Target, an adenylate kinase-like kinase: MPAYIDDMRKALGLLRQSERIMVIGCSGGGKSTLSRKLSGRLDLPYFSMDREFFWLPGWVKRSKDEERRLITNVVGSERWLMDGTGPSTFDIRVPRTQLVIWVRMPCWLCLWGICKRAFFHFGRTRPDMAPGCLERVPDREFLTYIWTFEKRFTPLVIAALDKHGPNVPVFQLKSRREVNHLLDLLGAPS

Starting nanobody (VHH) binder, numbered sequentially along the chain: EVQLVESGGGVVQPGGSLRLSCAASGFTFNNGNMYWYRQAAGIERELIASITSGGYGSYVDSVKGRFTISRDNSENTMYLQMNSLRAEDTGLYYCAKDEYIDYFGNPDIYIYYIVWGQGTLVTVSS

Predicted complex (target, then binder):
Amino acid sequence: MPAYIDDMRKALGLLRQSERIMVIGCSGGGKSTLSRKLSGRLDLPYFSMDREFFWLPGWVKRSKDEERRLITNVVGSERWLMDGTGPSTFDIRVPRTQLVIWVRMPCWLCLWGICKRAFFHFGRTRPDMAPGCLERVPDREFLTYIWTFEKRFTPLVIAALDKHGPNVPVFQLKSRREVNHLLDLLGAPS
Amino acid sequence: EVQLVESGGGVVQPGGSLRLSCAASGFTFNNGNMYWYRQAAGIERELIASITSGGYGSYVDSVKGRFTISRDNSENTMYLQMNSLRAEDTGLYYCAKDEYIDYFGNPDIYIYYIVWGQGTLVTVSS
Repeated sequence: MPAYIDDMRKALGLLRQSERIMVIGCSGGGKSTLSRKLSGRLDLPYFSMDREFFWLPGWVKRSKDEERRLITNVVGSERWLMDGTGPSTFDIRVPRTQLVIWVRMPCWLCLWGICKRAFFHFGRTRPDMAPGCLERVPDREFLTYIWTFEKRFTPLVIAALDKHGPNVPVFQLKSRREVNHLLDLLGAPS
Repeated sequence: EVQLVESGGGVVQPGGSLRLSCAASGFTFNNGNMYWYRQAAGIERELIASITSGGYGSYVDSVKGRFTISRDNSENTMYLQMNSLRAEDTGLYYCAKDEYIDYFGNPDIYIYYIVWGQGTLVTVSS
């Protein structure tokens, strides 16, 4: 069982103390937006897993060895906020992590987020994505991935958190209201 | 519309020092995080240092204690002081800067982009 925190006041205290934070969640759920705002409010450098590690231009997946080398390089630094799930990388990320923020939205909200992203970023590279990875219409396989995320991938995330960081605090955000409340309590953006 | 121009690269002997600058020009919406990356021949560019808008620098293990990152937010300029240079530090050094716009006034819709410089070459050889 991951070390869940249910109290927002406790999570705020940890956010203000932590220098190495993971933000995880399903695609389309708003984790990148939250991560950017947290980076500014907590004065932490921001790294997107999709932008920095997972992808080469044109949606070509980076080799696993290079991916892990680049991740290891960044997590070795003292201060970072890292946006991205990828539980196969938790063995090198979670031992360095002081707090996990989990954006755990309903699947329909994630699907809506994907549609908005495709509409507003079509033919362009999202800011949190590697250069040359142009936004395009999501295919059926990707939409099925989003729809089934809680059933298929969430257990893997839980198992990886428990295995690699059983004492690392995990705070779950399950609604946009909770996200907005957390941001309001952290104070004005810089 | 923000443009980054690196300068200060050159040829130096091992043990020497260089100071890199990255000047941002054009309109900026905020004092975003800034970063230095290095690309050695035949490998992908990799992070070496970052500095937040508040001025807190962070370093990867290979440069800790030798490199110092700093910034002047009023001039949108970032610096990298490189001391005790080694042959392994040879490469093309890129600066990068975060820009963020909360477009349409909706926190779910944003325009965020990373601006990259063209790079400045640092060669450490005897």

All structures and binding effects here are computed rather than measured, and may be mistaken.

## Design 1: Y112M

Binder Y112, in CDR3, rests against target R36, Y46 and P127. Its replacement with methionine is predicted to diminish binding greatly compared with the start. No reliable pose emerges, perhaps because this version of the binder depends on the tyrosine ring.

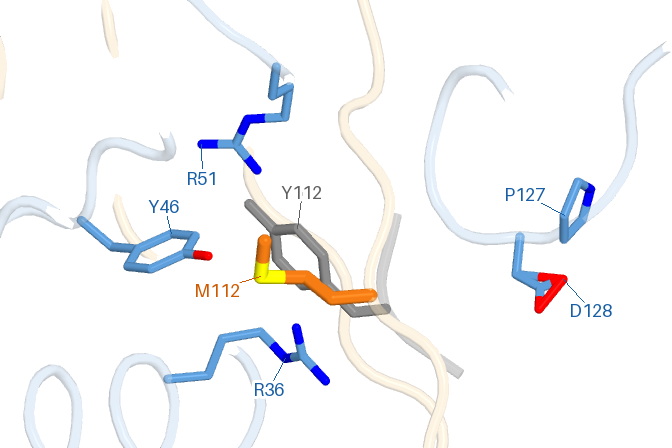
Y112M near target R36, Y46 and P127, with the old side chain gray, the new one orange and target residues blue. Dashes in these pictures mark polar contacts in a single prediction; the text goes by what most predictions agree on, which may be fewer bonds.

## Design 2: D108Q

Glutamine replaces CDR3 residue D108, which forms salt bridges with target K116 and R176. Predicted affinity falls far below that of the start. The binder's placement becomes uncertain, plausibly because a neutral amide cannot supply the same charge pairing.

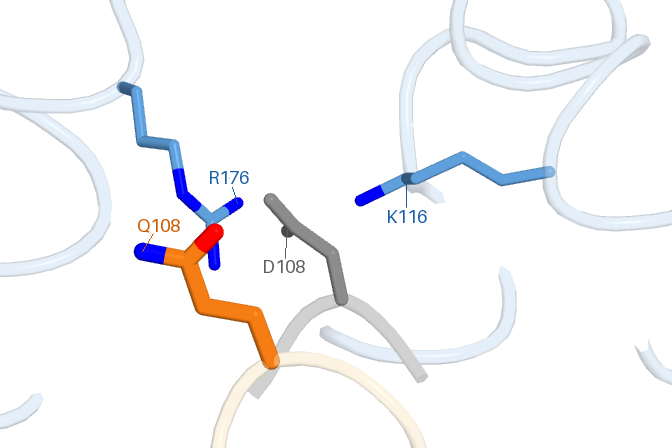
D108Q with target K116 and R176.

## Design 3: Y59Q

Y59 in CDR2, which only grazes target S77, becomes glutamine. By the model, this design is much less likely to bind than the start. It has no dependable pose, and so light a contact does not explain the loss.

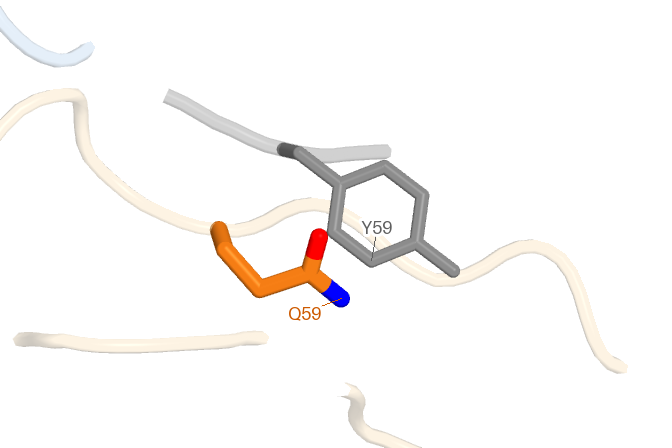
Y59Q, with no target residue close enough to draw.

## Design 4: Y112H

Histidine takes the place of binder Y112 against target R36, Y46 and P127. Relative to the start, predicted affinity falls steeply. The model cannot place the binder with confidence, which suggests that a smaller, more polar ring is a poor substitute here.

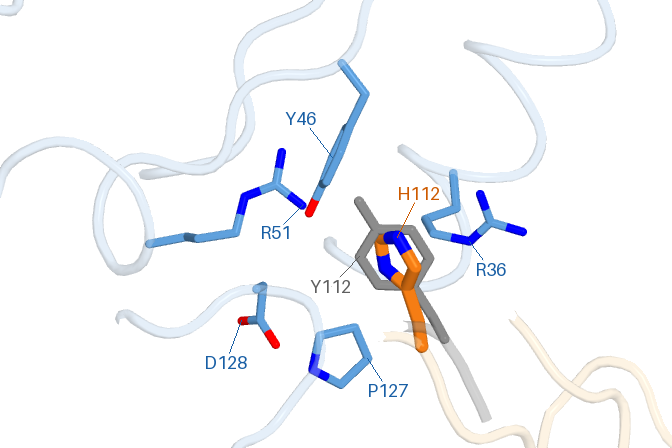
Y112H among target R36, Y46, R51 and P127.

## Design 5: G55I

G55 in CDR2 has no lasting contact with the target and is changed to isoleucine. The replacement is predicted to diminish binding severely, leaving the start as the running best. There is no trustworthy pose to inspect, but the loop may need a backbone shape that glycine adopts more easily than a branched residue.

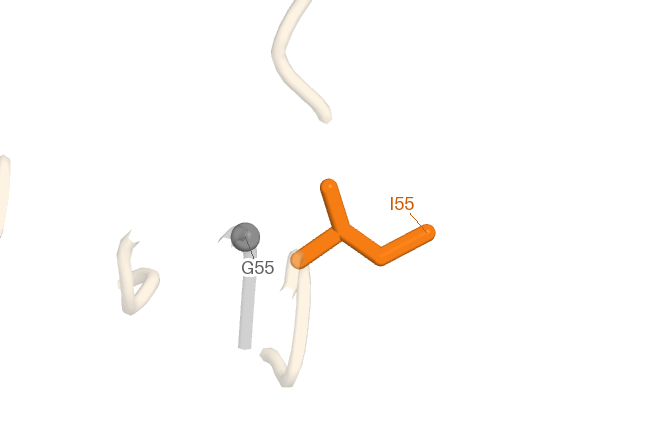
G55I, with no target residue within drawing range.

## Design 6: Y56R

CDR2 residue Y56, which lies against target R79, becomes arginine. Predicted affinity rises over the start, and Y56R is carried forward in the new running best.

Binder R56 packs against target D43 and R79, forms a salt bridge with D43 and hydrogen bonds to the backbone of target L42. These added polar contacts probably outweigh the cost of bringing a positive charge close to R79.

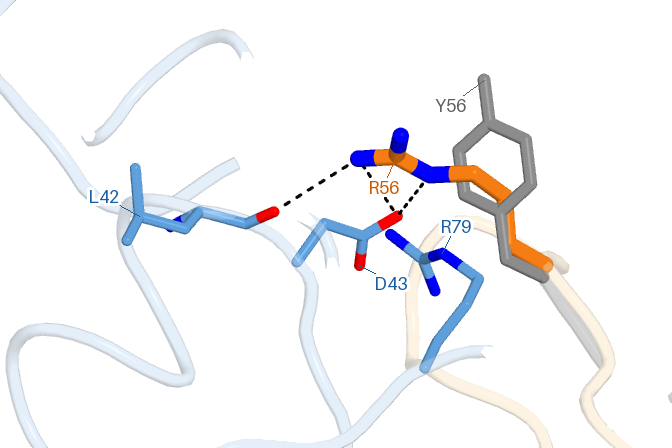
Y56R with target L42, D43 and R79.

## Design 7: N33P

N33 in CDR1 hydrogen bonds to target S39 and the backbone of target L44. With proline here, the binder is far less likely to bind than the running best, by the model. No convincing pose is found. Proline cannot donate hydrogen bonds and restricts the backbone, and either property could be responsible.

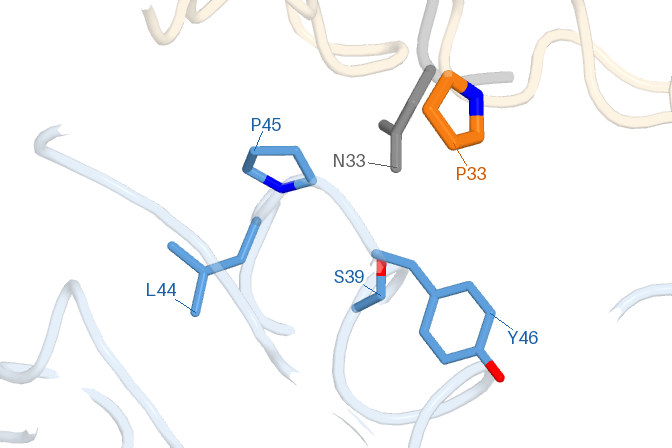
N33P beside target S39, L44, P45 and Y46.

## Design 8: R56S

Serine replaces binder R56, the CDR2 contact with target L42, D43 and R79. This is predicted to diminish binding, so the running best keeps arginine. Binder S56 makes only a hydrogen bond to target R79, and seems to lack the reach and charge to engage target D43.

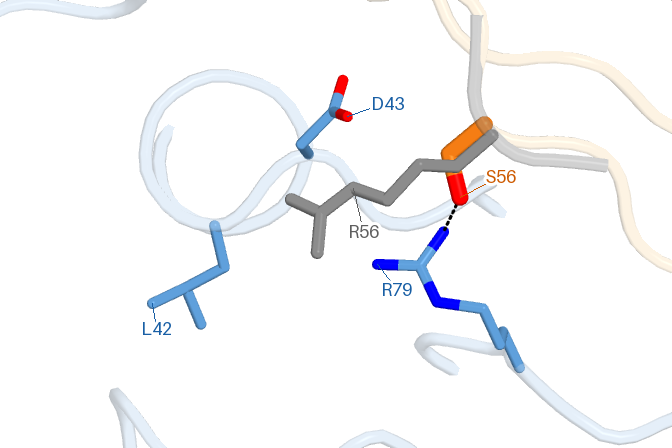
R56S with target L42, D43 and R79.

## Design 9: Y103L

Y103 in CDR3 makes no persistent target contact. Leucine in its place is predicted to boost binding, and the running best now carries Y56R and Y103L.

L103 has no steady partner in this design either. Elsewhere, binder framework residue E44 gains packing against target E66, while binder N33 loses its hydrogen bond to the backbone of target L44. These changes do not clearly explain the gain, which may come indirectly from the shape of CDR3.

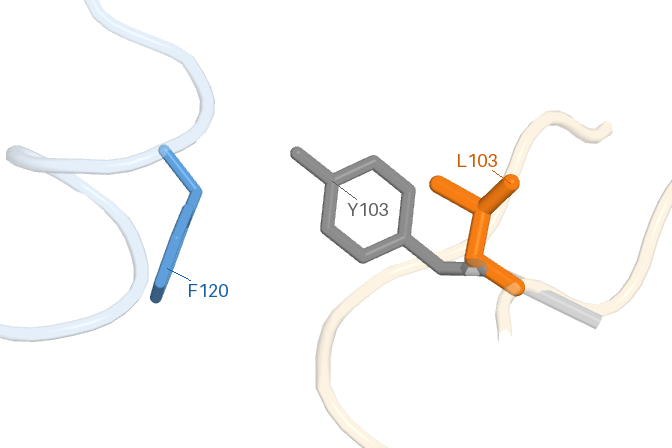
Y103L near target F120.

## Design 10: Y112M

Binder Y112, still against target R36, Y46 and P127, becomes methionine, this time alongside Y56R and Y103L. Predicted affinity is about level with the running best, which keeps tyrosine.

M112 retains packing with target R36 and Y46 but not P127. Binder D102 gains a salt bridge to target R36, and binder E44 stops packing against target E66. The contrast with design 1 suggests that the two retained replacements make the interface less dependent on this ring.

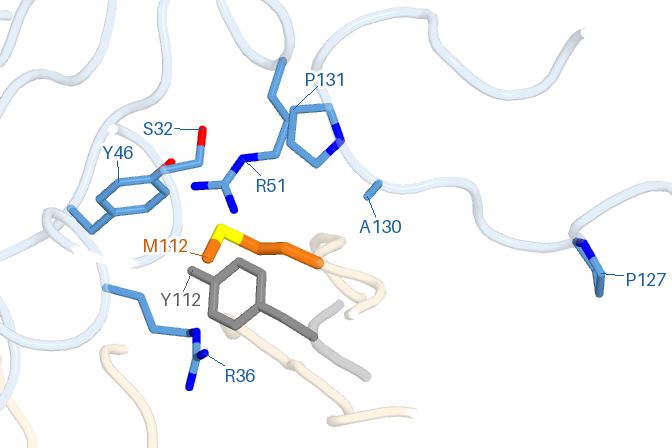
Y112M surrounded by target S32, R36, Y46, R51 and P127.

## Design 11: P107H

Histidine replaces P107, a CDR3 residue that brushes target T33 and K37. The model finds this design about as likely to bind as the running best, and it is not adopted.

H107 has no stable target contact. Binder N33 regains its hydrogen bond to the backbone of target L44, binder D98 forms a salt bridge with target R36, and binder L103 meets target F120. These additions bring no clear predicted benefit, and the side chain at 107 appears to contribute little.

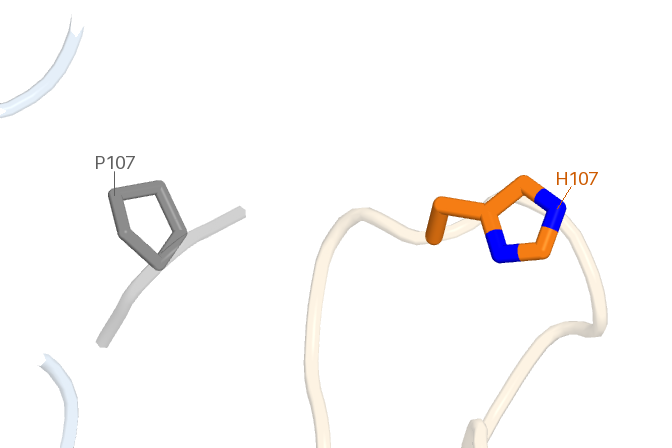
P107H, with the old binder laid onto the new pose and no target residue near enough to draw.

## Design 12: G54K

G54 in CDR2 hydrogen bonds through its backbone to target D43. Lysine here leaves predicted affinity essentially unchanged, so the running best stands.

K54 packs against target D43 in place of that hydrogen bond. Binder F104 also gains packing with target F120, and binder Y110 a hydrogen bond to the backbone of target S32. The gains and the loss may roughly cancel, and the new positive charge yields no salt bridge.

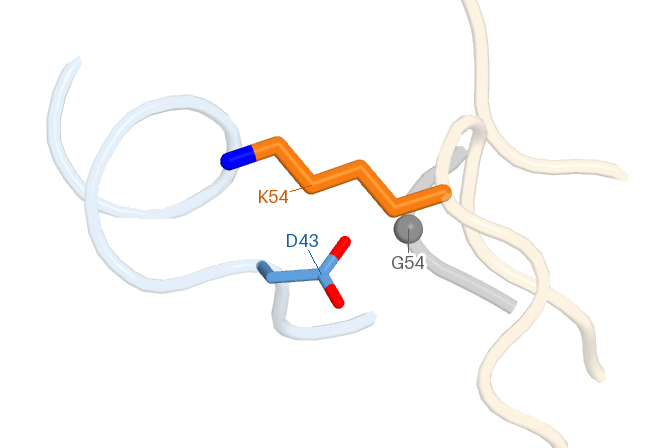
G54K next to target D43.

## Design 13: D98Q

CDR3 residue D98, which has no consistent target contact in the running best, becomes glutamine. By the model, the result is more likely to bind. D98Q joins Y56R and Y103L in the running best.

Q98 lies against target Y46 and hydrogen bonds to its backbone. Further along CDR3, D102 gains a salt bridge and P107 a backbone hydrogen bond, both to target R36, while binder F104 settles against target F120. Glutamine is longer than aspartate and can donate a hydrogen bond, so it may fasten the loop to the target strand and help position the rest.

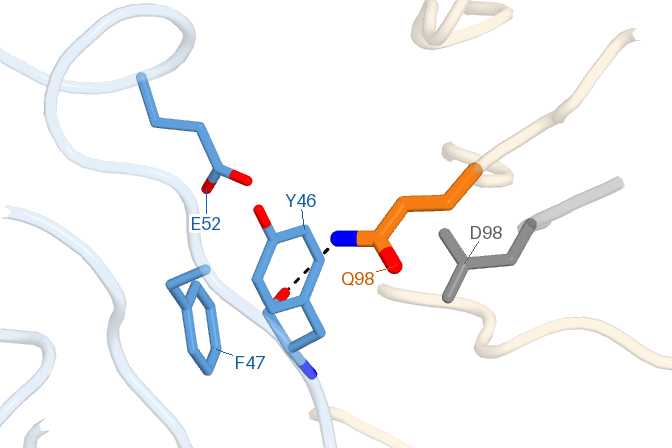
D98Q with target Y46, F47 and E52.

## Design 14: Y110R

Y110 in CDR3 now packs against target T33 and R36, hydrogen bonds to the backbone of target S32 and T33, and bonds through its own backbone to target H121. With arginine here, predicted affinity falls far below the running best.

The pose shifts, leaving R110 near the like charge of target R36. Binder Y100 loses its packing with R36, binder D102 its salt bridge to it, and binder Q98 its hydrogen bond to target Y46. Repulsion and the missing ring probably unsettle the loop together.

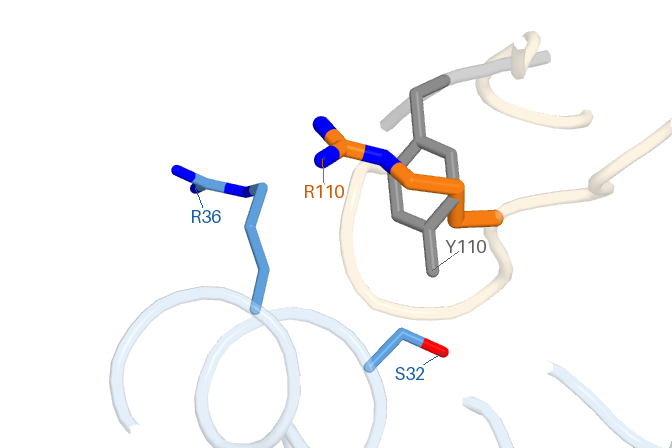
Y110R near target S32 and R36, with the old binder laid onto the new pose.

## Design 15: S58W

S58 in CDR2 hydrogen bonds to the side chain of target E78 and the backbone of E78 and R79, and also packs against R79. Tryptophan is predicted to diminish binding sharply, and the running best keeps serine.

In a shifted pose, W58 contacts target P45, F47 and V74 and hydrogen bonds to target S77. Binder Y35, Y37 and E44 gain contacts with target R51, E52 and L56, respectively. However, binder Y35 loses its packing with target F47, and binder L47 its contacts with target N73 and V74. The bulky ring seems to make room for itself by displacing these neighbours.

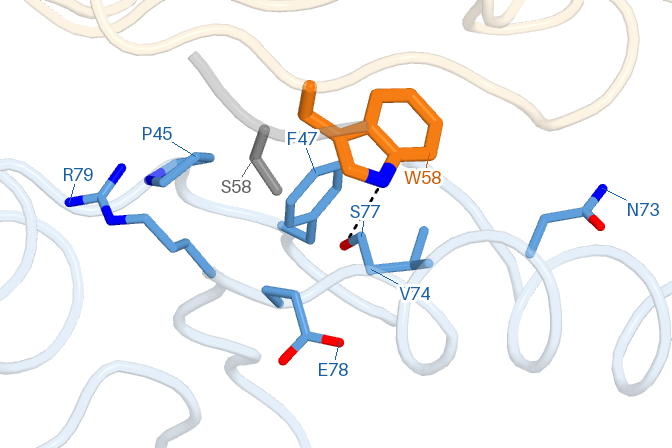
S58W among target P45, F47, V74, S77, E78 and R79.

## Design 16: Y112T

Threonine replaces binder Y112, which at this stage packs against target Y46 and R51 and hydrogen bonds to target E52. The design is much less likely to bind than the running best, by the model, and is set aside.

T112 only just reaches target R51, and binder Q98 loses its hydrogen bond to the backbone of target Y46. Threonine is probably too short to cover this surface.

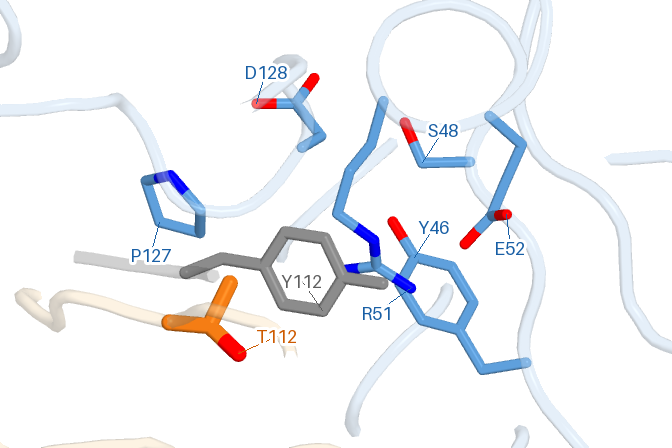
Y112T near target Y46, S48, R51 and E52.

## The overall best

Design 13, carrying Y56R, D98Q and Y103L, ranks highest, with predicted affinity far above the start and a confidently modelled interface.

Its sequence: EVQLVESGGGVVQPGGSLRLSCAASGFTFNNGNMYWYRQAAGIERELIASITSGGRGSYVDSVKGRFTISRDNSENTMYLQMNSLRAEDTGLYYCAKQEYIDLFGNPDIYIYYIVWGQGTLVTVSS

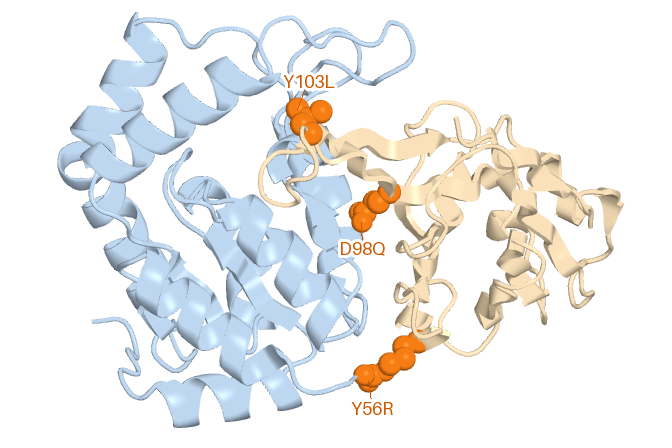
The whole final complex, with the target pale blue, the binder pale orange and the side chains of Y56R, D98Q and Y103L as orange spheres.

## What this target wants from a binder

The predictions favor a binder that engages the target strand around Y46 and the surfaces on either side. Binder Y35 and Q98 hydrogen bond to that strand's backbone, with a neutral amide preferred to aspartate at 98. Binder L47 covers target F47 and V74, and binder E44 and E46 pair with target R62 and R69, although none of these framework positions is varied.

In CDR2, the model favors a small polar residue at 58 and a long, positive one at 56. In the final complex, R56 still packs against target D43 and R79, but its salt bridge is to target E19. In CDR3, it favors tyrosines at 110 and 112, leucine over tyrosine at 103, and an acid at 108. Binder L103 ends up against target H121 and R124, and binder D108 pairs with target K37.

Lysine at binder position 54 and histidine at 107 are tolerated without predicted gain, as is methionine at 112 in one of its two settings. The predictions argue against proline at 33, isoleucine at 55, serine at 56, a bulky ring at 58, glutamine at 59 or 108, histidine or threonine at 112, and a positive charge at 110 beside target R36.